Designing a minibinder against pyridoxamine 5'-phosphate oxidase

The target is a protein from Actinomycetota annotated as a pyridoxamine 5'-phosphate oxidase, and the sequence used may be one domain of it.

Target sequence: MSDRSESEAPLNILSGPWDIEQIEGFLLGTVIPIRIATAGEWPMVQSMWFRYATGQLWCATQRNSVLVARLRRQSHCGFEVAGDQPPYRGVRGFGTARIAPAAGEQTLTELLDRYLKDENQGLRDWLLKRADDEVAVILEDLSVSTWDFSGRMSPRT

The site combines strand residues Met44, Gln46, Ser47 and Met48 with neighboring Pro33 and Trp49, a loop and helix from Asn64 to Arg70, and a mostly helical stretch from Tyr115 to Arg130. The binder is a helical protein of 85 residues.

Starting design: EEEEEEEEEEELEEEEFPQDFFEQAINALAFAASRFGPGGNEEILEKILKILDEMEKNFHQNNPDDFEELMEEFFELLFEFAAEQ

Co-folded model of the target and the binder:
């Protein structure tokens, strides 16, 4: 048995009722935007589309955005994915942001597929014409906590 | 285009036409489209996208009165778009 299971784990789970399968299932299945908290003289919180893959949260934005400028100065950030409808549940945590200009257009395209699907074609086309200036913002090294106020969501509490 | 580190800091400190506001308008439309389901009213969406094109053309040549008028039209149409969902 290899002693590499923890180094292969996609997330560092700090607390809460969900195991890794439940966390990944939630992040893969939800279309609720992520809220990203960035450091500065004052903290700032921004909402964005995200896509979960391989222990990472992938976002896209313009290279000259406030978010990118803040993350280039301090890559440590917080985040939350949670809805405002019952059952109240969610994932919050922190990680390190990496800015990847070369992945910007592909990440934008994947987000458009996830959030707009085959609808809103005009908006999709409009966003894609800006793709040369899109960069990927990748949250990695994630540490997470969960909460779930639905009785059937807890494995045993 | 320019040095990402230096240019980004200067733009953050000197907002006349806030690129941040333009990006926030885009995000508001995207969130409305995704939150309220597939957009059914292409006419409203087309009008919104034309306003975004005008805002993009003018944000480097800030004229406060022109920008304010465009933002008002944008939000009126965005509210109508969201109501059609």
């Amino acid at each position: 048995m290899s002693d590499r299971s923890e180094s292969e784990a996609p997330l560092n789970i700090l607390s809460g009722p969900w195991d890794i399968e439940q966390i990944e299932g939630f992040l893969l299945g939800t279309v609720i935007p992520i809220r990203i908290a960035t450091a500065g003289e004052w903290p700032m919180v921004q909402s964005m589309w995200f896509r979960y893959a391989t222990g990472q949260l992938w976002c896209a934005t313009q290279r000259n955005s406030v978010l990118v400028a803040r993350l280039r100065r301090q890559s440590h950030c917080g985040f939350e994915v949670a809805g405002d409808q019952p059952p109240y549940r969610g994932v919050r945590g922190f990680g390190t942001a990496r800015i990847a200009p070369a992945a910007g257009e592909q990440t934008l395209t994947e987000l458009l597929d996830r959030y707009l699907k085959d609808e809103n074609q005009g908006l999709r086309d409009w966003l894609l014409k800006r793709a040369d200036d899109e960069v990927a913002v990748i949250l990695e090294d994630l540490s997470v906590s969960t909460w779930d106020f639905s009785g059937r969501m807890s494995p045993r509490t | 285009e320019e040095e990402e580190e230096e240019e980004e800091e200067e733009e953050l400190e000197e907002e006349e036409f806030p690129q941040d506001f333009f990006e926030q308008a885009i995000n508001a439309l995207a969130f409305a489209a995704s939150r309220f389901g597939p957009g059914g009213n292409e006419e409203i969406l087309e009008k919104i996208l034309k306003i975004l094109d005008e805002m993009e053309k003018n944000f480097h040549q800030n004229n406060p009165d022109d920008f304010e008028e465009l933002m008002e039209e944008f939000f009126e149409l965005l509210f109508e778009f969201a109501a059609e969902q």

All structures and binding effects here come from computation, not experiment. Each variant is built on, and compared with, the template, meaning the best design so far. Substitutions always refer to the binder.

E8M + S34L + L45F ranks far lower than the starting design. No reliable binding pose is predicted, so only the old contacts offer clues. Binder Ser34, in helix 1, lies against the target's Trp49 and Tyr115, while binder Leu45, in helix 2, rests on target Asn120 and Leu123. Larger side chains may crowd either spot. Binder Glu8 only grazes the target.

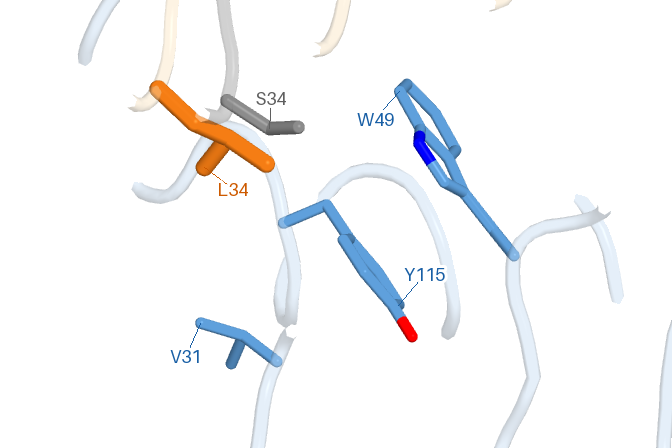
S34L beside target Val31, Trp49 and Tyr115, with the old side chain gray, the new one orange and target residues blue, as in all close-ups. These views use one predicted model apiece and draw its polar contacts as dashes; the text counts only contacts that most of the models share.

E4Q + P38H + L52K also ranks far lower, with no dependable pose. Binder Pro38, in the loop after helix 1, leans on target Glu119, and binder Leu52, in helix 2, lies against target Trp126. Histidine removes the loop's rigid proline, and lysine brings charge to a hydrophobic contact, so either could be responsible. Binder Glu4 has no lasting contact to lose.

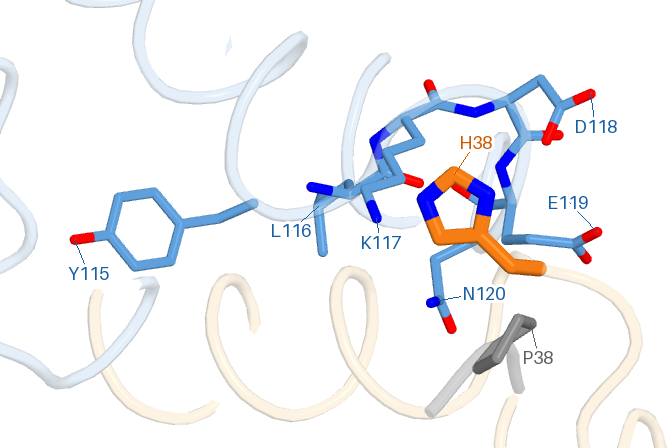
P38H, overlaid on the earlier design's pose, near target residues Tyr115 to Asn120.

With E8F + D53L, the design ranks far lower and the model cannot place it with confidence. Binder Asp53, in helix 2, hydrogen-bonds to target Trp126 and forms a salt bridge with target Lys129. Leucine can do neither, a plausible cost, although the phenylalanine at peripheral position 8 may contribute.

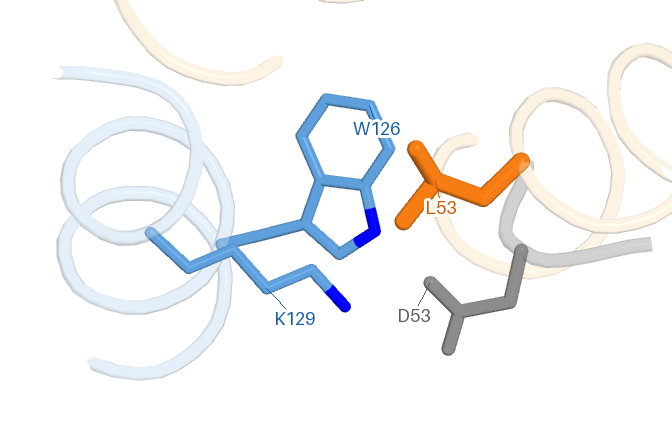
D53L, overlaid on the earlier design's pose, with target Trp126 and Lys129.

N27T + F31M + R35H ranks higher and becomes the template. All three positions are in helix 1. Binder Thr27 settles against target Ser47, which the asparagine only brushed. Binder Met31 keeps the phenylalanine's contacts with target Pro33, Met48 and Trp49 but leaves Ser47, so the flexible side chain may share this surface more comfortably with its neighbor. Binder His35 gives up arginine's faint contacts with target Asp84 and Gln85. Elsewhere, binder Gln19 gains target Val66, and a backbone hydrogen bond from binder Gly39 replaces Pro38's contact with target Glu119. No single substitution can be credited.

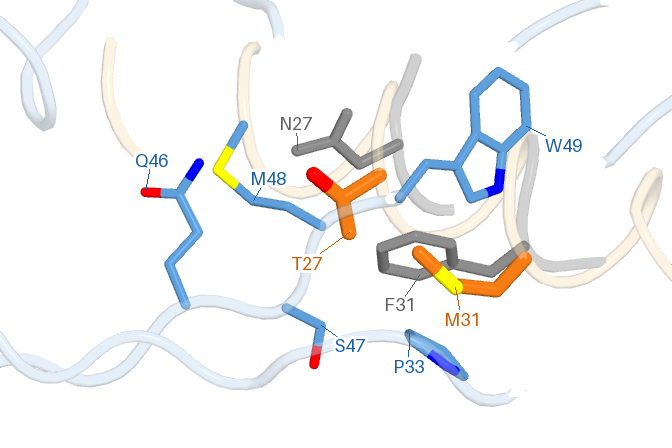
F31M and N27T beside target Pro33, Gln46, Ser47, Met48 and Trp49.

S34V + E42Q + E56K ranks far lower than the new template, and its pose is uncertain. Binder Glu56, in helix 2, pairs with target Arg130, so lysine would put like charges together. Valine adds branched bulk beside target Tyr115 and suits a helix poorly. Binder Glu42 has no persistent target contact, making it a less obvious cause.

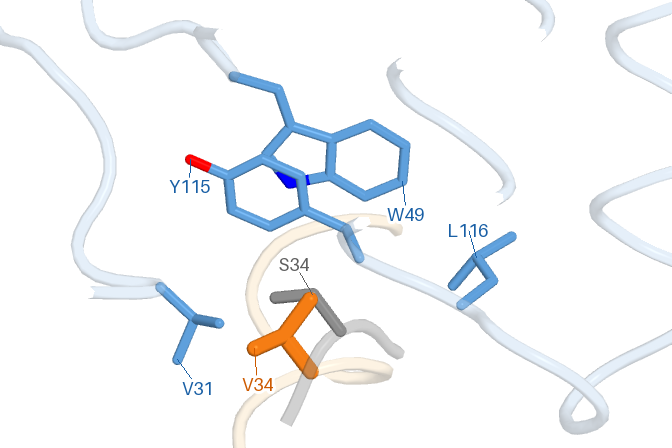
S34V among target Val31, Trp49, Tyr115 and Leu116.

F22L + E23S + L49I likewise ranks far lower, without a trustworthy pose. Binder Glu23, in helix 1, lies along target Ser65 and Val66 and hydrogen-bonds to the Val66 backbone, which serine is probably too short to reach. Binder Leu49, in helix 2, fits against target Gly122, Leu123 and Trp126, where isoleucine's different branching may matter. Binder Phe22 only skims the target in this template.

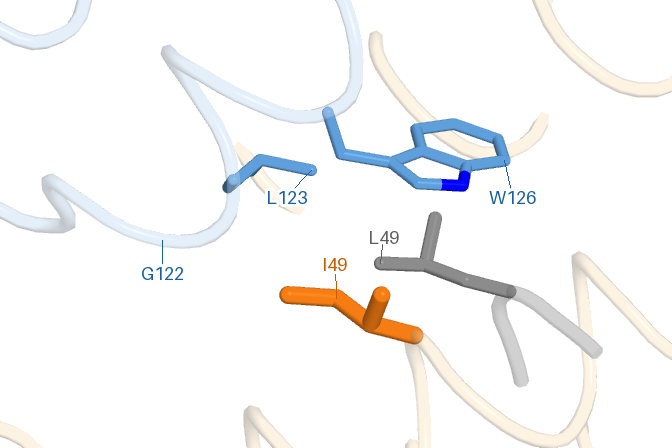
L49I facing target Gly122, Leu123 and Trp126.

F22W + M31F + S34M ranks far lower. Locally, all three helix 1 residues gain contact: binder Trp22 presses on target Trp126 and Arg130, binder Phe31 recovers target Ser47, and binder Met34 adds target Pro33 and Trp49. However, binder Thr27 leaves Ser47, and the hydrogen bonds from binder Gln19 and Gly39 disappear as Pro38 returns to target Glu119. The added bulk may shift the helix, a reminder that more contact need not mean a better predicted fit.

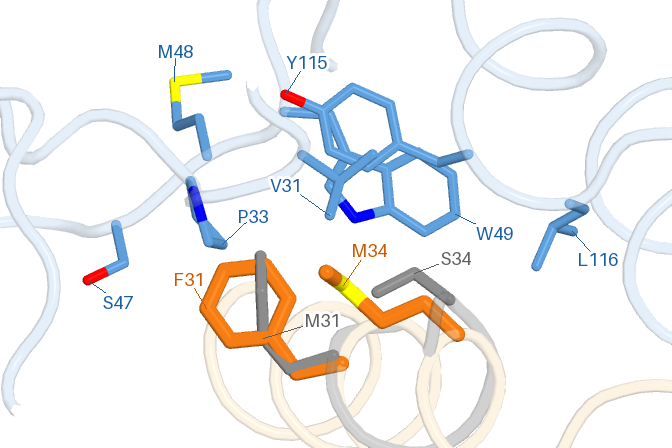
M31F and S34M with target residues including Pro33, Ser47, Met48, Trp49 and Tyr115.

For E16A + Q19A + E42L, the ranking is far lower and no convincing pose emerges. Binder Gln19, in helix 1, hydrogen-bonds to the backbone of target Asn64 and touches target Val66, while binder Glu16 lightly meets target Met44, Val66 and Arg70. Two alanines probably strip this end of the helix of its hold, though the effect of leucine at position 42 cannot be separated out.

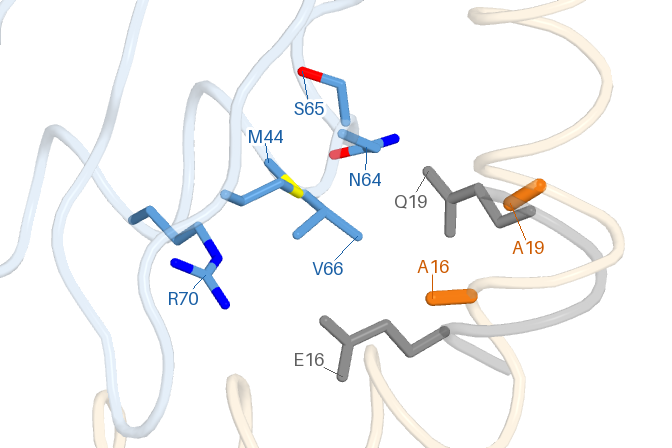
Q19A and E16A near target Met44, Asn64, Ser65, Val66 and Arg70.

E23M + E42D + L45F ranks far lower, again with an unresolved pose. Methionine has the length of binder Glu23 but cannot replace its hydrogen bond to the target Val66 backbone. Phenylalanine may again be too large where binder Leu45 meets target Asn120, Gly122 and Leu123. Both ideas fit the earlier variants at these positions, but neither is tested alone.

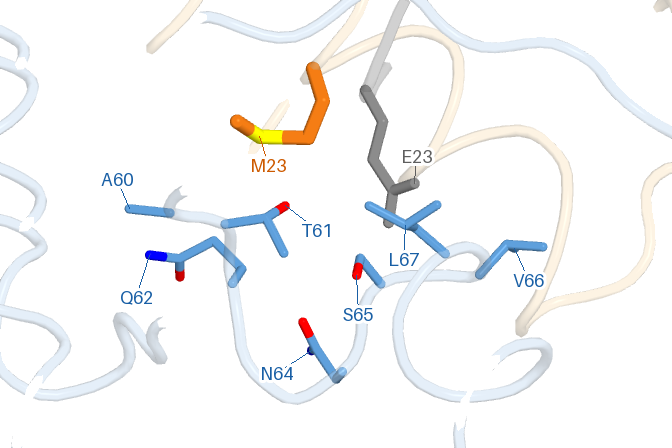
E23M with nearby target residues including Asn64, Ser65, Val66 and Leu67.

T27M + S34A ranks higher and is carried forward as the template. Binder Thr27 reached only target Ser47, whereas Met27 extends across Ser47, Met48 and Trp49, a largely nonpolar surface suited to a long, flexible side chain. Binder Ala34 keeps the contact with target Tyr115 while staying small and favoring the helix. Either change could supply the gain. Target Glu119 trades its hydrogen bond with binder Gly39 for contact with Pro38.

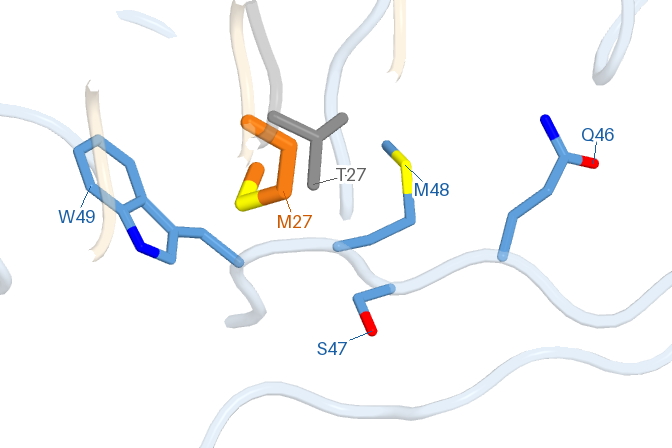
T27M alongside target Gln46, Ser47, Met48 and Trp49.

L12F + L29M ranks far lower. In helix 1, binder Phe12 loses leucine's marginal contact with target Arg73, and binder Met29 touches target Leu123 just as leucine did. Binder Asp20 also comes off target Met44. These small changes do not explain so large a drop.

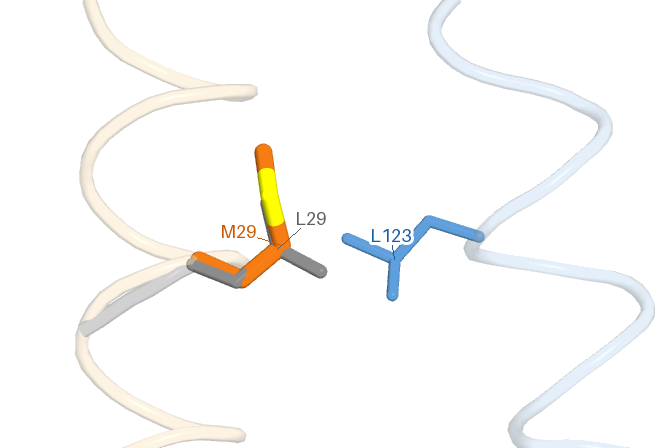
L29M next to target Leu123.

D20A + L45Q + F79Y ranks higher, giving a new template. Binder Leu45 made only packing contacts, with target Gly122 and Leu123, while Gln45 hydrogen-bonds to target Asn120 and the Leu123 backbone. This edge of the site therefore seems to welcome a polar group. Binder Ala20 keeps the contact with target Met44 without placing a charge against it, and position 79, in helix 3, stays clear of the target. The glutamine is the most visible change, but its share of the gain is unknown.

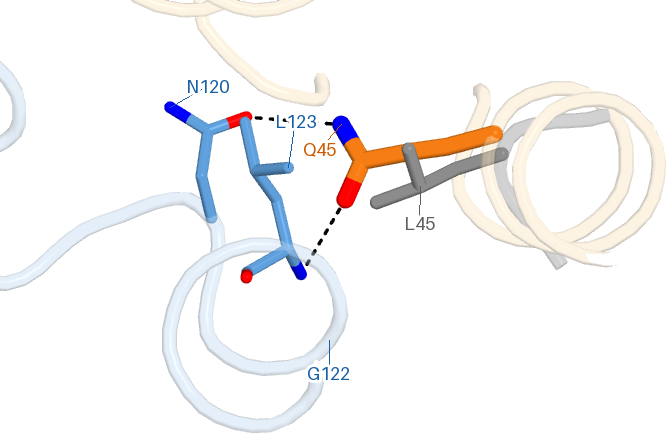
L45Q with target Asn120, Gly122 and Leu123.

I26L + L29M + Q45T ranks far lower. Binder Thr45, apparently too short, loses both hydrogen bonds and only grazes target Asn120 and Leu123. Binder Met29 no longer holds on to Leu123. Binder Leu26, in helix 1, adds target Leu127 to its Trp126 contact, and binder Ala34 and Asp53 gain some packing, but binder Leu52 comes away from Trp126. The gains seem not to offset the losses around Leu123.

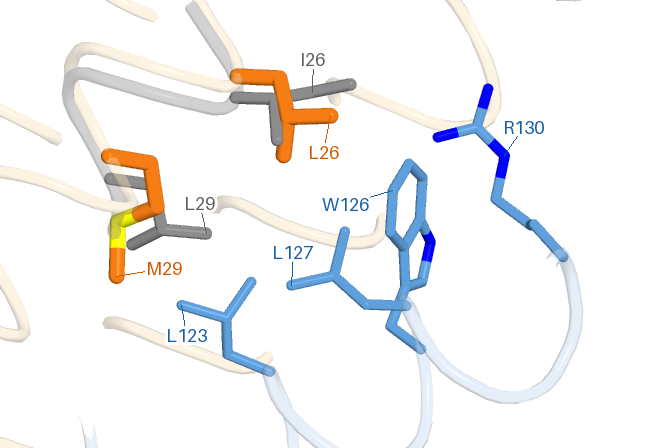
I26L and L29M near target Leu123, Trp126, Leu127 and Arg130.

I26Q + A30M + L49F ranks far lower too. Binder Gln26 keeps target Trp126, adds Leu127 and hydrogen-bonds to Arg130. Binder Met30 adds target Leu127 to Trp49, and binder Phe49 adds target Gly122. Meanwhile, binder Ala33 loses its packing and backbone hydrogen bond with target Asn120, and binder Gln45 loses its bond to the Leu123 backbone. The larger side chains may prop the binder away from that loop.

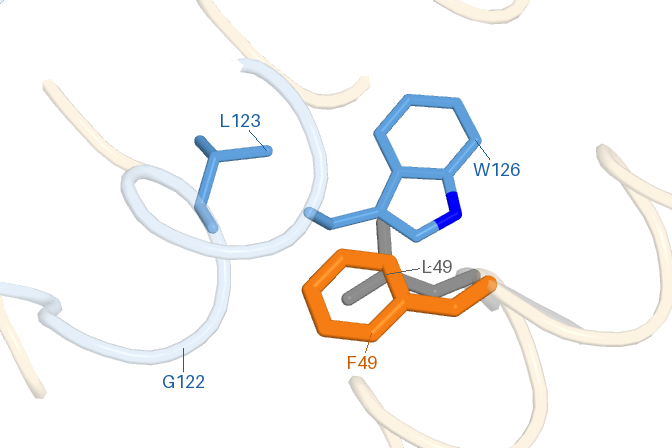
L49F against target Gly122, Leu123 and Trp126.

M27Q + P38S ranks lower. Binder Gln27 only brushes target Ser47 and Met48 and misses Trp49, suggesting that an amide suits this surface less well than methionine. Binder Ser38 exchanges proline's contact with target Glu119 for a hydrogen bond to Asn120. Other contacts shift both ways: binder Glu16, Ala20 and Met31 gain packing, while binder Glu23, Leu29 and Ala30 lose theirs on target Val66, Leu123 and Trp49, respectively.

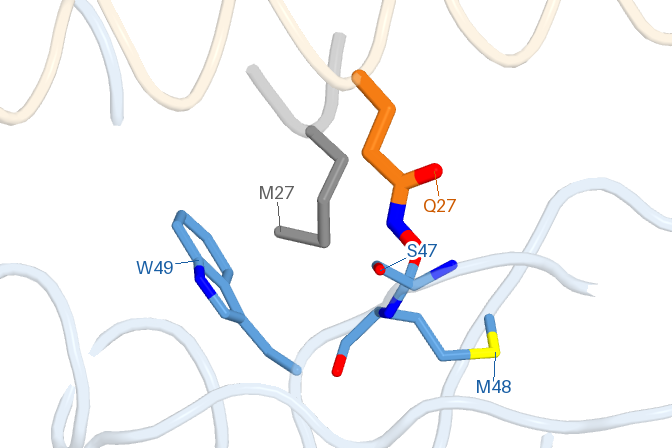
M27Q beside target Ser47, Met48 and Trp49.

The best design overall is the template produced by D20A + L45Q + F79Y. Relative to the start, it carries D20A + N27M + F31M + S34A + R35H + L45Q + F79Y. It ranks far higher than the starting design, and its interface is predicted with confidence.

Final design: EEEEEEEEEEELEEEEFPQAFFEQAIMALAMAAAHFGPGGNEEIQEKILKILDEMEKNFHQNNPDDFEELMEEFFELLYEFAAEQ

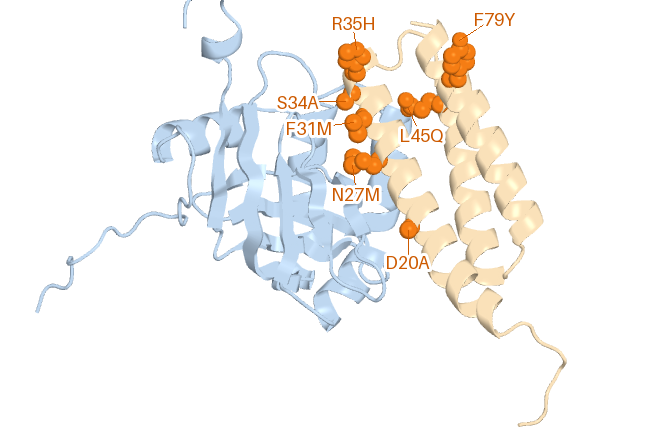
The final complex, with the target pale blue, the binder pale orange and side chains that differ from the start shown as orange spheres.

The predictions favor a binder whose first helix spans the site, with its second helix beside the target's Leu123 and Trp126. Binder Met27 and Met31 supply flexible hydrophobic cover for target Pro33 and Ser47 to Trp49, with small residues at binder positions 30 and 34. Binder Phe22, Ile26, Leu29, Leu49 and Leu52 provide nonpolar packing on target Leu123 and Trp126, and binder Pro38 rests on target Glu119.

Around this core, the favored side chains are polar and long enough to reach their partners. Binder Gln19, Glu23 and Gln24 bond to the target backbone at Asn64, Val66 and Ser47, and binder Gln45 engages target Asn120 and the Leu123 backbone. Acidic binder residues Glu16, Asp53 and Glu56 meet target Arg70, Trp126 and Arg130, respectively.

Because every variant combines substitutions, the cautions for individual positions are inferences. The predictions argue against extra bulk at binder positions 30 and 34, phenylalanine or threonine at 45, replacing the leucines at 29 and 49, positive charge at 52 or 56, and removing the hydrogen-bonding groups at 19, 23 and 53.